# Designing a minibinder for an iron-sulfur cluster biosynthesis family protein

Target, an iron-sulfur cluster biosynthesis family protein from Bacillaceae (possibly a single domain): MNIQITKSAFSELSNRSNTFLDNYLSLKYDIDGCGCVVSGVIHLVEVELTEIEESLVLAKSNLPNVKVVYERQYEWVYDDDMLIDYESKVNSFILKSSNQIFNPRMKFIQEG

Starting binder, 71 residues: NYYPYSKEFFSEEEKERILKMLEEGNLNFNQLMQIRKALRYAGKDIFSEEEFEKAERKMEELVEELKEALQ

This is the structural model for those sequences.
């Protein structure tokens, strides 16, 4: 997976977190709300990791100092080329590709 | 298998949910694309040949209905 982080998304991450460059950003596919694997909601989660576990995969980021991981079991959910953007008019991150909008209102969550 | 646990996320309950979603047909474009990905990725391992063909046919019908509604 290649992931592009826009300037607006990077700026908003920097506004919300002083630590995200020291940590990992995780794309987490949440099915708890629906219980259906094809209807999961994707969250962007800042996580502290000392190492990348086998359950996680490191994406290729356009910003080499921004480390992004996603869940190996859910790689089929995503496209090869992904974009994280931020829309200030609705105060929301956007996860999309050229083919579909995965989450037009993606939450950024800081977990320890 | 590229993902060692891919078959395990598709339980019989999950298969039946996908089939029910396709029958009800109240699906947005993102849901249809995720079902298409799921069917391509693990469908033949979990669905019978008849279930898989029916699901693909119904999914393509719903995609065409959405395309017409957007014109």

The site includes a target loop running from Gly35 to Gly40, a stretch from Arg72 to Asp79 that contains the helical residues Trp76 and Val77, and strand residues around Gln100. The binder meets it with an N-terminal loop and its first two helices.

All structures and binding effects here come from computer models, not measurements. Each variant is made from, and compared with, the best design so far, called the reference.

## The N-terminal loop and helix 1

Binder Phe9 lies in the N-terminal loop against target Val37 and Trp76, while Asp45 in helix 2 has no steady contact. What does F9L/D45Y do?

The predicted effect is positive, and this variant becomes the reference. Leu9 packs against target Gln73, Tyr74 and Trp76, and binder Tyr5 now reaches target Arg72. Tyr45 stays off the interface. A smaller, branched side chain may seat the loop better, though the paired edits cannot be separated.

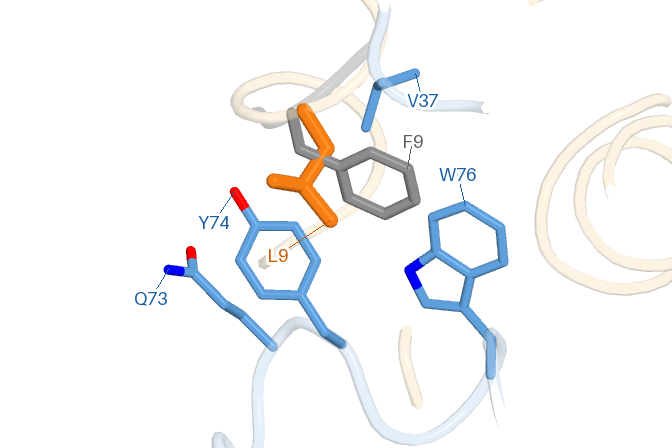
F9L beside target Val37, Gln73, Tyr74 and Trp76, with the old side chain gray, the new one orange and target residues blue. Throughout, dashed lines are the polar contacts of just the one model drawn; the description keeps to bonds found in a majority of the models.

In helix 1, Glu14 rests on target Val37 and hydrogen-bonds to its backbone, whereas Glu16 makes no regular contact. How does E14S/E16Q compare?

The predicted effect is about neutral, so the reference stays. Ser14 only grazes Val37, and Gln16 remains uninvolved. Binder Arg17 loses its hydrogen bond to the backbone of target Gly35, and Leu9 leaves target Gln73. These contacts may contribute little, or Gln16 may offset their loss.

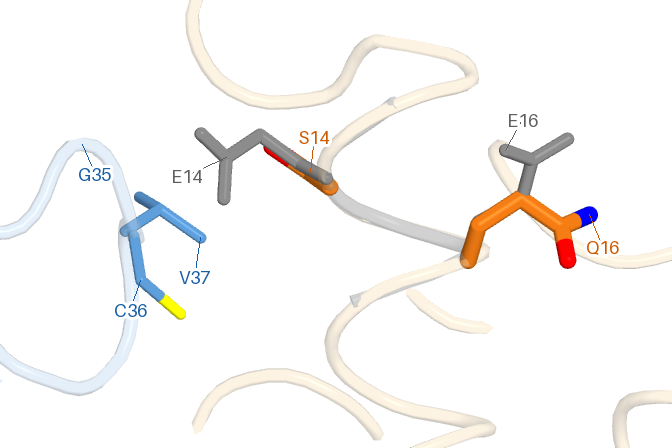
E14S/E16Q, with target Gly35, Cys36 and Val37.

Neither Tyr3 nor Leu27, both in binder loops, touches the target consistently in the reference. What follows from Y3P/L27A?

The pair is predicted to stabilize the complex and is carried forward. Neither new residue makes a steady contact, but Leu9 adds packing on target Val37, and binder Gln31 gains a hydrogen bond to target Ser39. The benefit is presumably indirect, perhaps through loop shape, since proline restricts the backbone.

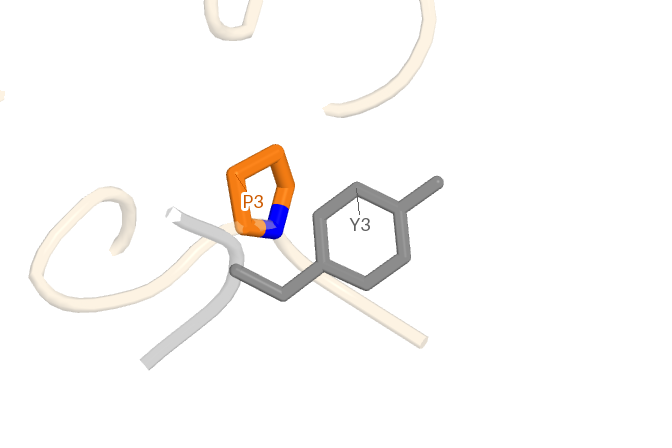
Y3P, with no target residue close enough to be drawn.

## Helix 2 and its neighbors

Leu9 now touches target Val37, Tyr74 and Trp76. Gln34, in helix 2, packs on target Val38 and hydrogen-bonds to Gln100 and the Val77 backbone. What is the effect of L9F/Q34L?

This variant is predicted to destabilize the complex strongly and is dropped. Phe9 meets target Gln73 and Tyr74 but misses Val37 and Trp76. Leu34 packs on target Tyr29, Val38 and Val77, with no side-chain group for hydrogen bonding. Poorer fit at either position could be responsible.

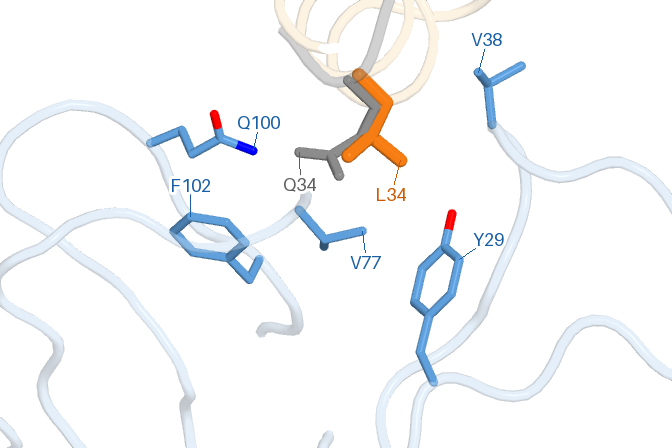
Q34L among target Tyr29, Val38, Val77, Gln100 and Phe102.

Also in helix 2, Met33 leans on target Gln100 and Tyr41 on target Trp76. How does M33Q/Y41V fare?

The predicted effect is strongly negative, leaving the reference unchanged. Gln33 and Val41 keep the same partners, although binder Tyr5 loses target Arg72. Valine probably covers less of the tryptophan than an aromatic ring does, and it is less suited to a helix. The more polar Gln33 may also contribute.

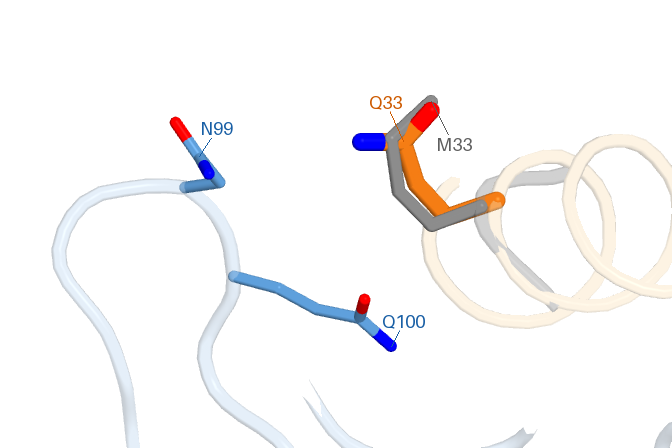
M33Q near target Asn99 and Gln100.

Gln34 still packs on target Val38 and bonds to Val77 and Gln100, while Met59 in helix 3 has no steady partner on the target. What about Q34I/M59R?

A positive effect is predicted, and both edits enter the reference. Ile34 packs on target Val38 and Trp76, and Arg59 makes no steady contact. Binder Lys37 gains packing on target Phe102 while losing its own hydrogen bonds to Gln100 and the Val77 backbone. Well-fitted nonpolar packing seems able to replace polar contacts here, though Arg59 may share the credit.

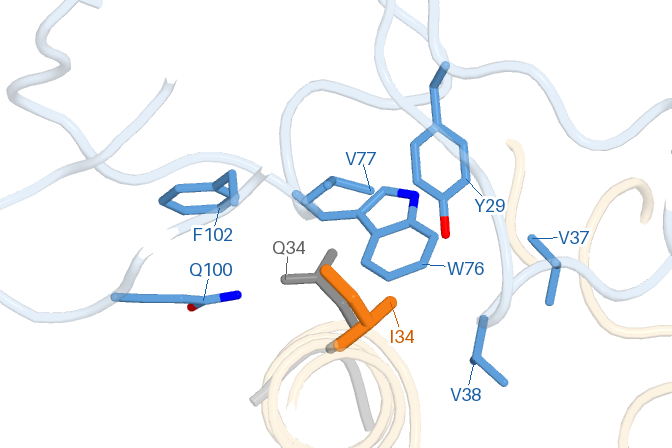
Q34I with target Tyr29, Val37, Val38, Trp76, Val77, Gln100 and Phe102.

Gln31, early in helix 2, hydrogen-bonds to target Ser39, and Glu51 in helix 3 is off the interface. What does Q31E/E51Q bring?

These edits are predicted to stabilize the complex, giving a new reference. Glu31 keeps the hydrogen bond and also packs against Ser39, while Ile34 extends to target Tyr29. Gln51 remains out of contact. A carboxylate is a good hydrogen-bond acceptor, which may suit the serine, but its contribution is not isolated.

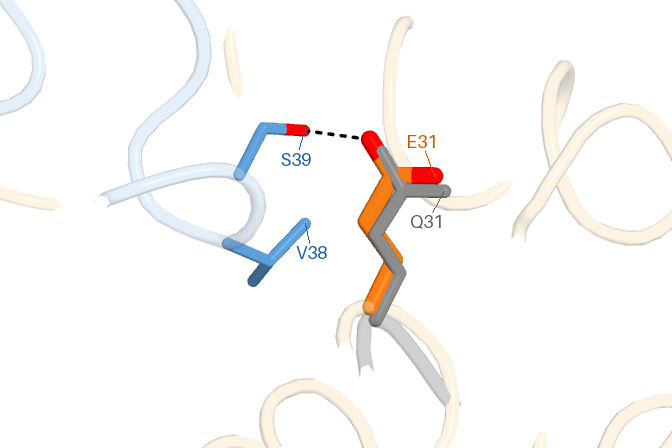
Q31E beside target Val38 and Ser39.

## Around target Val38

Ile18 in helix 1 packs on target Val38, and Ile34 touches that valine along with Tyr29 and Trp76. How does the complex respond to I18K/I34K?

The predicted effect is large and negative, and the edits are discarded. The models no longer settle on a reliable binding arrangement, so new contacts cannot be assigned. Placing two charged groups against a nonpolar patch probably costs them their water without supplying a partner.

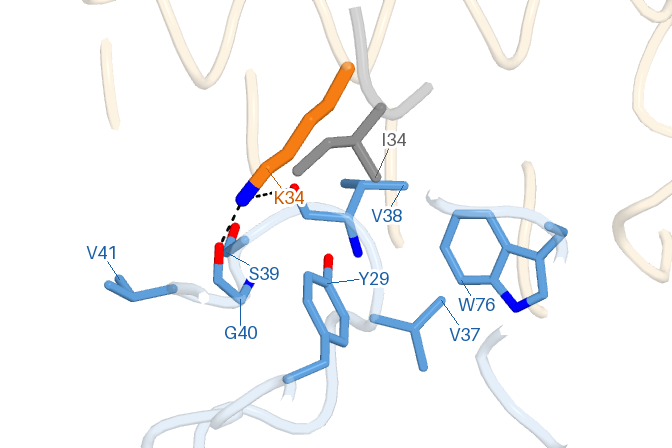
I34K with target residues including Tyr29, Val38 and Trp76.

Binder Tyr5, in the N-terminal loop, lies against target Arg72 and Gln73, while Ile18 rests on target Val38. What happens with Y5Q/I18Y?

The variant is predicted to destabilize the complex greatly, so the reference stands. No dependable placement of the binder emerges. Tyrosine may be too bulky for the space beside Val38, and glutamine lacks the flat ring that position 5 offered the target.

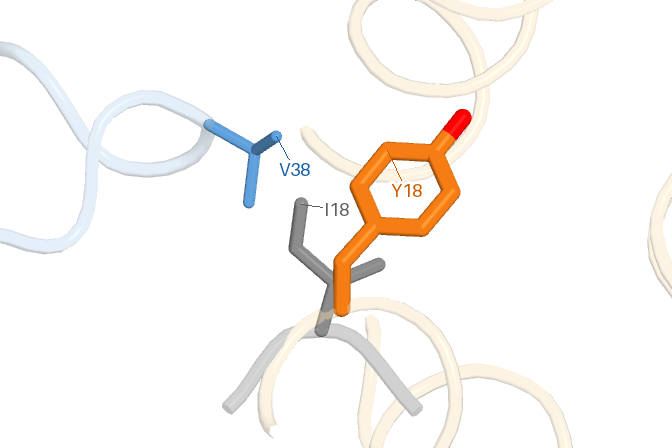
I18Y next to target Val38.

## Around target Trp76 and the Val37 loop

Leu9 currently packs on target Val37, Gln73, Tyr74 and Trp76, and Arg59 has no steady contact. What does L9F/R59M, restoring two starting residues, do?

A strongly negative effect is predicted, and neither edit is kept. Phe9 touches the same target residues as leucine, and Met59 stays off the interface, but Ile34 loses target Tyr29. The contacts explain little of so large a change. The ring may fit less comfortably, or Arg59 may help indirectly.

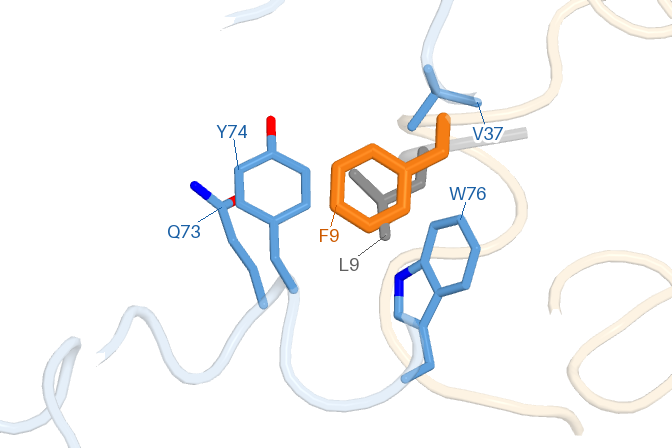
L9F with target Val37, Gln73, Tyr74 and Trp76.

Ile34 packs on target Tyr29, Val38 and Trp76. One helical turn along, binder Ala38 also touches Trp76. How does I34L/A38R turn out?

It is predicted to destabilize the complex severely and is set aside. The binding geometry becomes uncertain. Where an alanine already reaches the tryptophan, there is probably little room for arginine. Leucine at 34 also appeared in an earlier unfavorable pair, so its different branching may matter too.

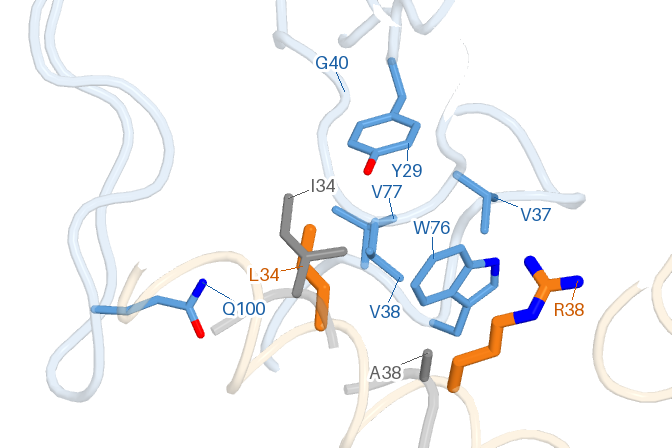
I34L/A38R with target residues including Tyr29, Val38, Trp76 and Val77.

Glu31 packs on and hydrogen-bonds to target Ser39. Binder Lys37, in helix 2, lies along target Trp76, Val77 and Phe102 and forms a salt bridge with Asp79. What comes of E31H/K37S?

The predicted effect is sharply negative, and the reference is retained. His31 preserves both interactions with Ser39. Ser37 still touches Trp76 and Val77 and bonds to the Val77 backbone, but loses Phe102 and the salt bridge. Binder Arg40 pairs with Asp79 instead, while Leu9 loses target Gln73 and Arg17 its bond to target Gly35. Lysine's combination of a long nonpolar stem and a charged tip appears hard to replace.

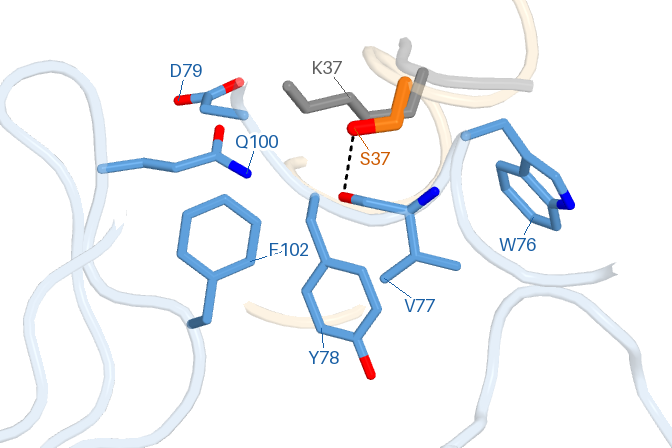
K37S with target Trp76, Val77, Tyr78, Asp79, Gln100 and Phe102.

Glu14 packs on target Val37 and bonds to its backbone, while Lys37 spans target Trp76, Val77, Phe102 and Asp79. What is expected of E14K/K37Y?

Strong destabilization of the complex is predicted, so this pair is not adopted. The models give no trustworthy bound position. Tyrosine cannot form the salt bridge and may crowd its neighbors. Lysine at 14 cannot accept a hydrogen bond as glutamate can, although serine's earlier neutral result suggests that bond is dispensable.

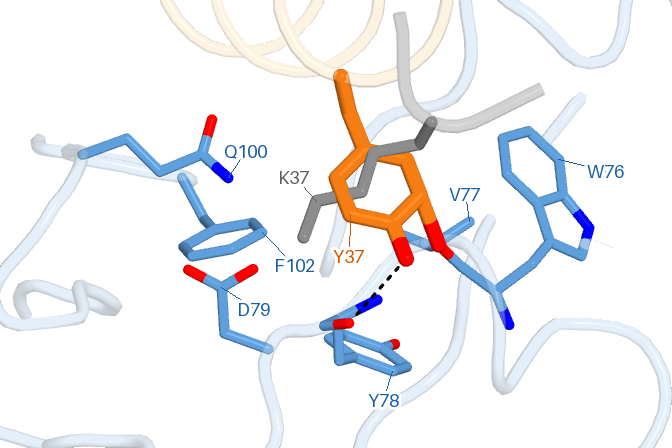
K37Y with target residues including Trp76, Val77, Asp79 and Phe102.

Leu9 sits among target Val37, Gln73, Tyr74 and Trp76, and Glu14 engages the same Val37. How does L9D/E14M compare?

The predicted effect is heavily negative, and the reference holds. Asp9 only brushes Val37, Gln73 and Tyr74 and loses Trp76. Met14 packs on target Cys36 and Val37 without the hydrogen bond, and Ile34 leaves target Tyr29. A short, charged aspartate is probably a poor match for the largely nonpolar surface that leucine covered.

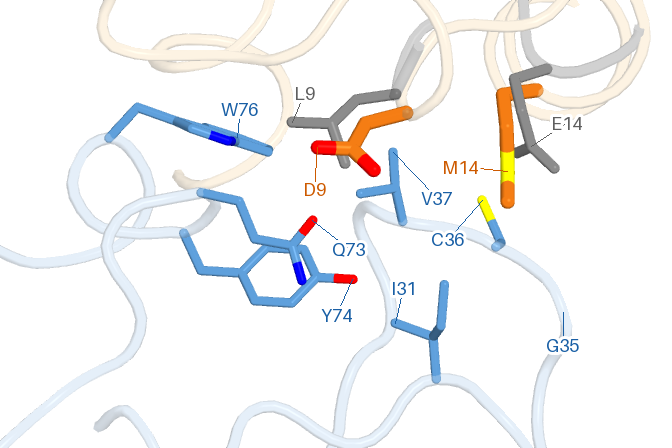
L9D/E14M with target residues including Cys36, Val37, Tyr74 and Trp76.

Leu9 and Ala38 both touch target Trp76, with Leu9 also meeting Val37, Gln73 and Tyr74. What does L9F/A38L do?

This combination is predicted to destabilize the complex substantially and is left behind. Leu38 still contacts Trp76, but Phe9 retains only Tyr74. Binder Phe10 loses Trp76 and Tyr5 loses target Arg72, although Glu14 gains packing on target Cys36. Extra bulk around the tryptophan may push the N-terminal loop away.

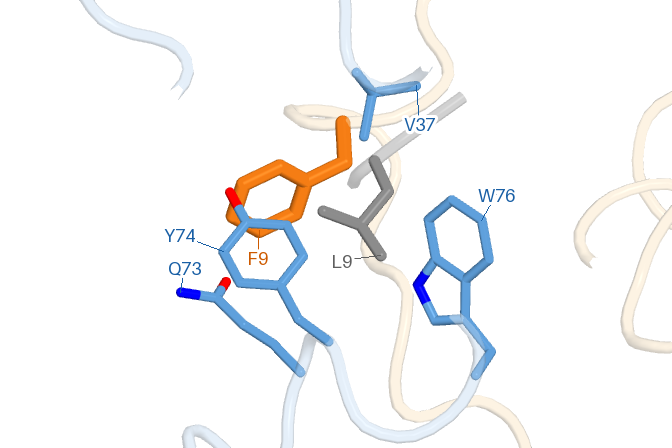
L9F beside target Val37, Gln73, Tyr74 and Trp76.

Glu31 packs and hydrogen-bonds at target Ser39, while Ala38 sits against target Trp76. What is the result of E31L/A38Q?

The predicted effect is very negative, so the reference is unchanged. No convincing bound arrangement is found. Leucine's side chain cannot hydrogen-bond to the serine, and glutamine may crowd the tryptophan. Every larger residue tried at 38 belongs to an unfavorable variant, though always alongside another edit.

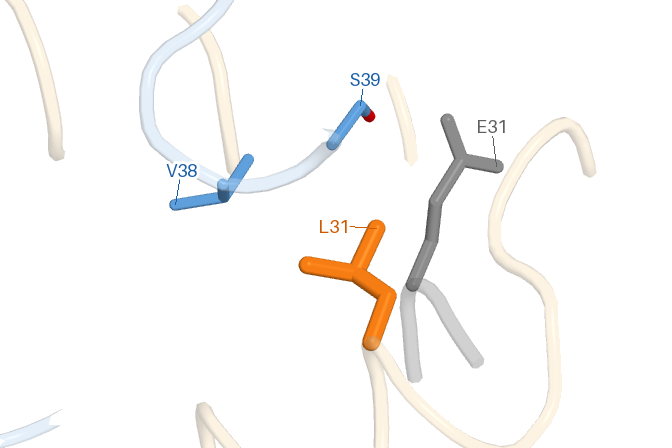
E31L near target Val38 and Ser39.

## What this target wants

The best design carries Y3P/F9L/L27A/Q31E/Q34I/D45Y/E51Q/M59R. Its predicted binding is far better than that of the starting binder, and its interface is modelled with confidence.

Final binder: NYPPYSKELFSEEEKERILKMLEEGNANFNELMIIRKALRYAGKYIFSEEQFEKAERKREELVEELKEALQ

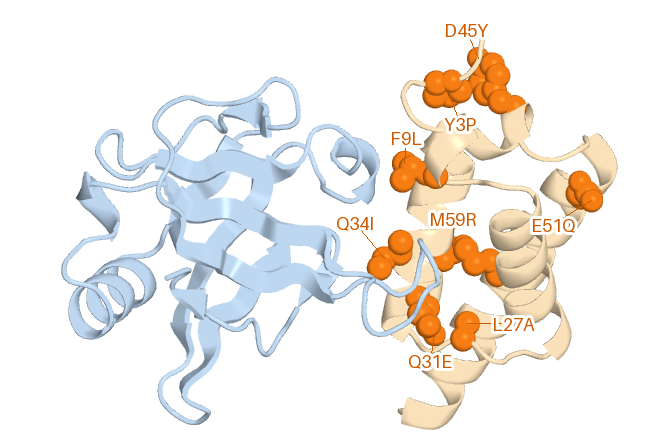
The whole final complex, with the target pale blue, the binder pale orange and side chains that differ from the start as orange spheres.

The predictions favor close nonpolar packing around target Val37, Val38 and Trp76. On the binder, that means leucine at 9, isoleucine at 18 and 34, a small alanine at 38, and aromatic rings at 5 and 41. Binder Phe10, Met21 and Ile35 complete this surface but were never varied.

Among the polar contacts, the models favor lysine at 37, packing along the target and pairing with Asp79, and a hydrogen-bonding residue at 31, preferably glutamate, facing target Ser39. Position 14 appears to tolerate serine. Positions 3, 27, 45, 51 and 59 make no steady contact in the final design, so any benefit there is probably indirect.

Because all edits came in pairs, these preferences are inferences. The predictions argue against charge at 9, 18 or 34, larger rings in place of Leu9 or Ile18, leucine at 34, added bulk at 38, and giving up Lys37.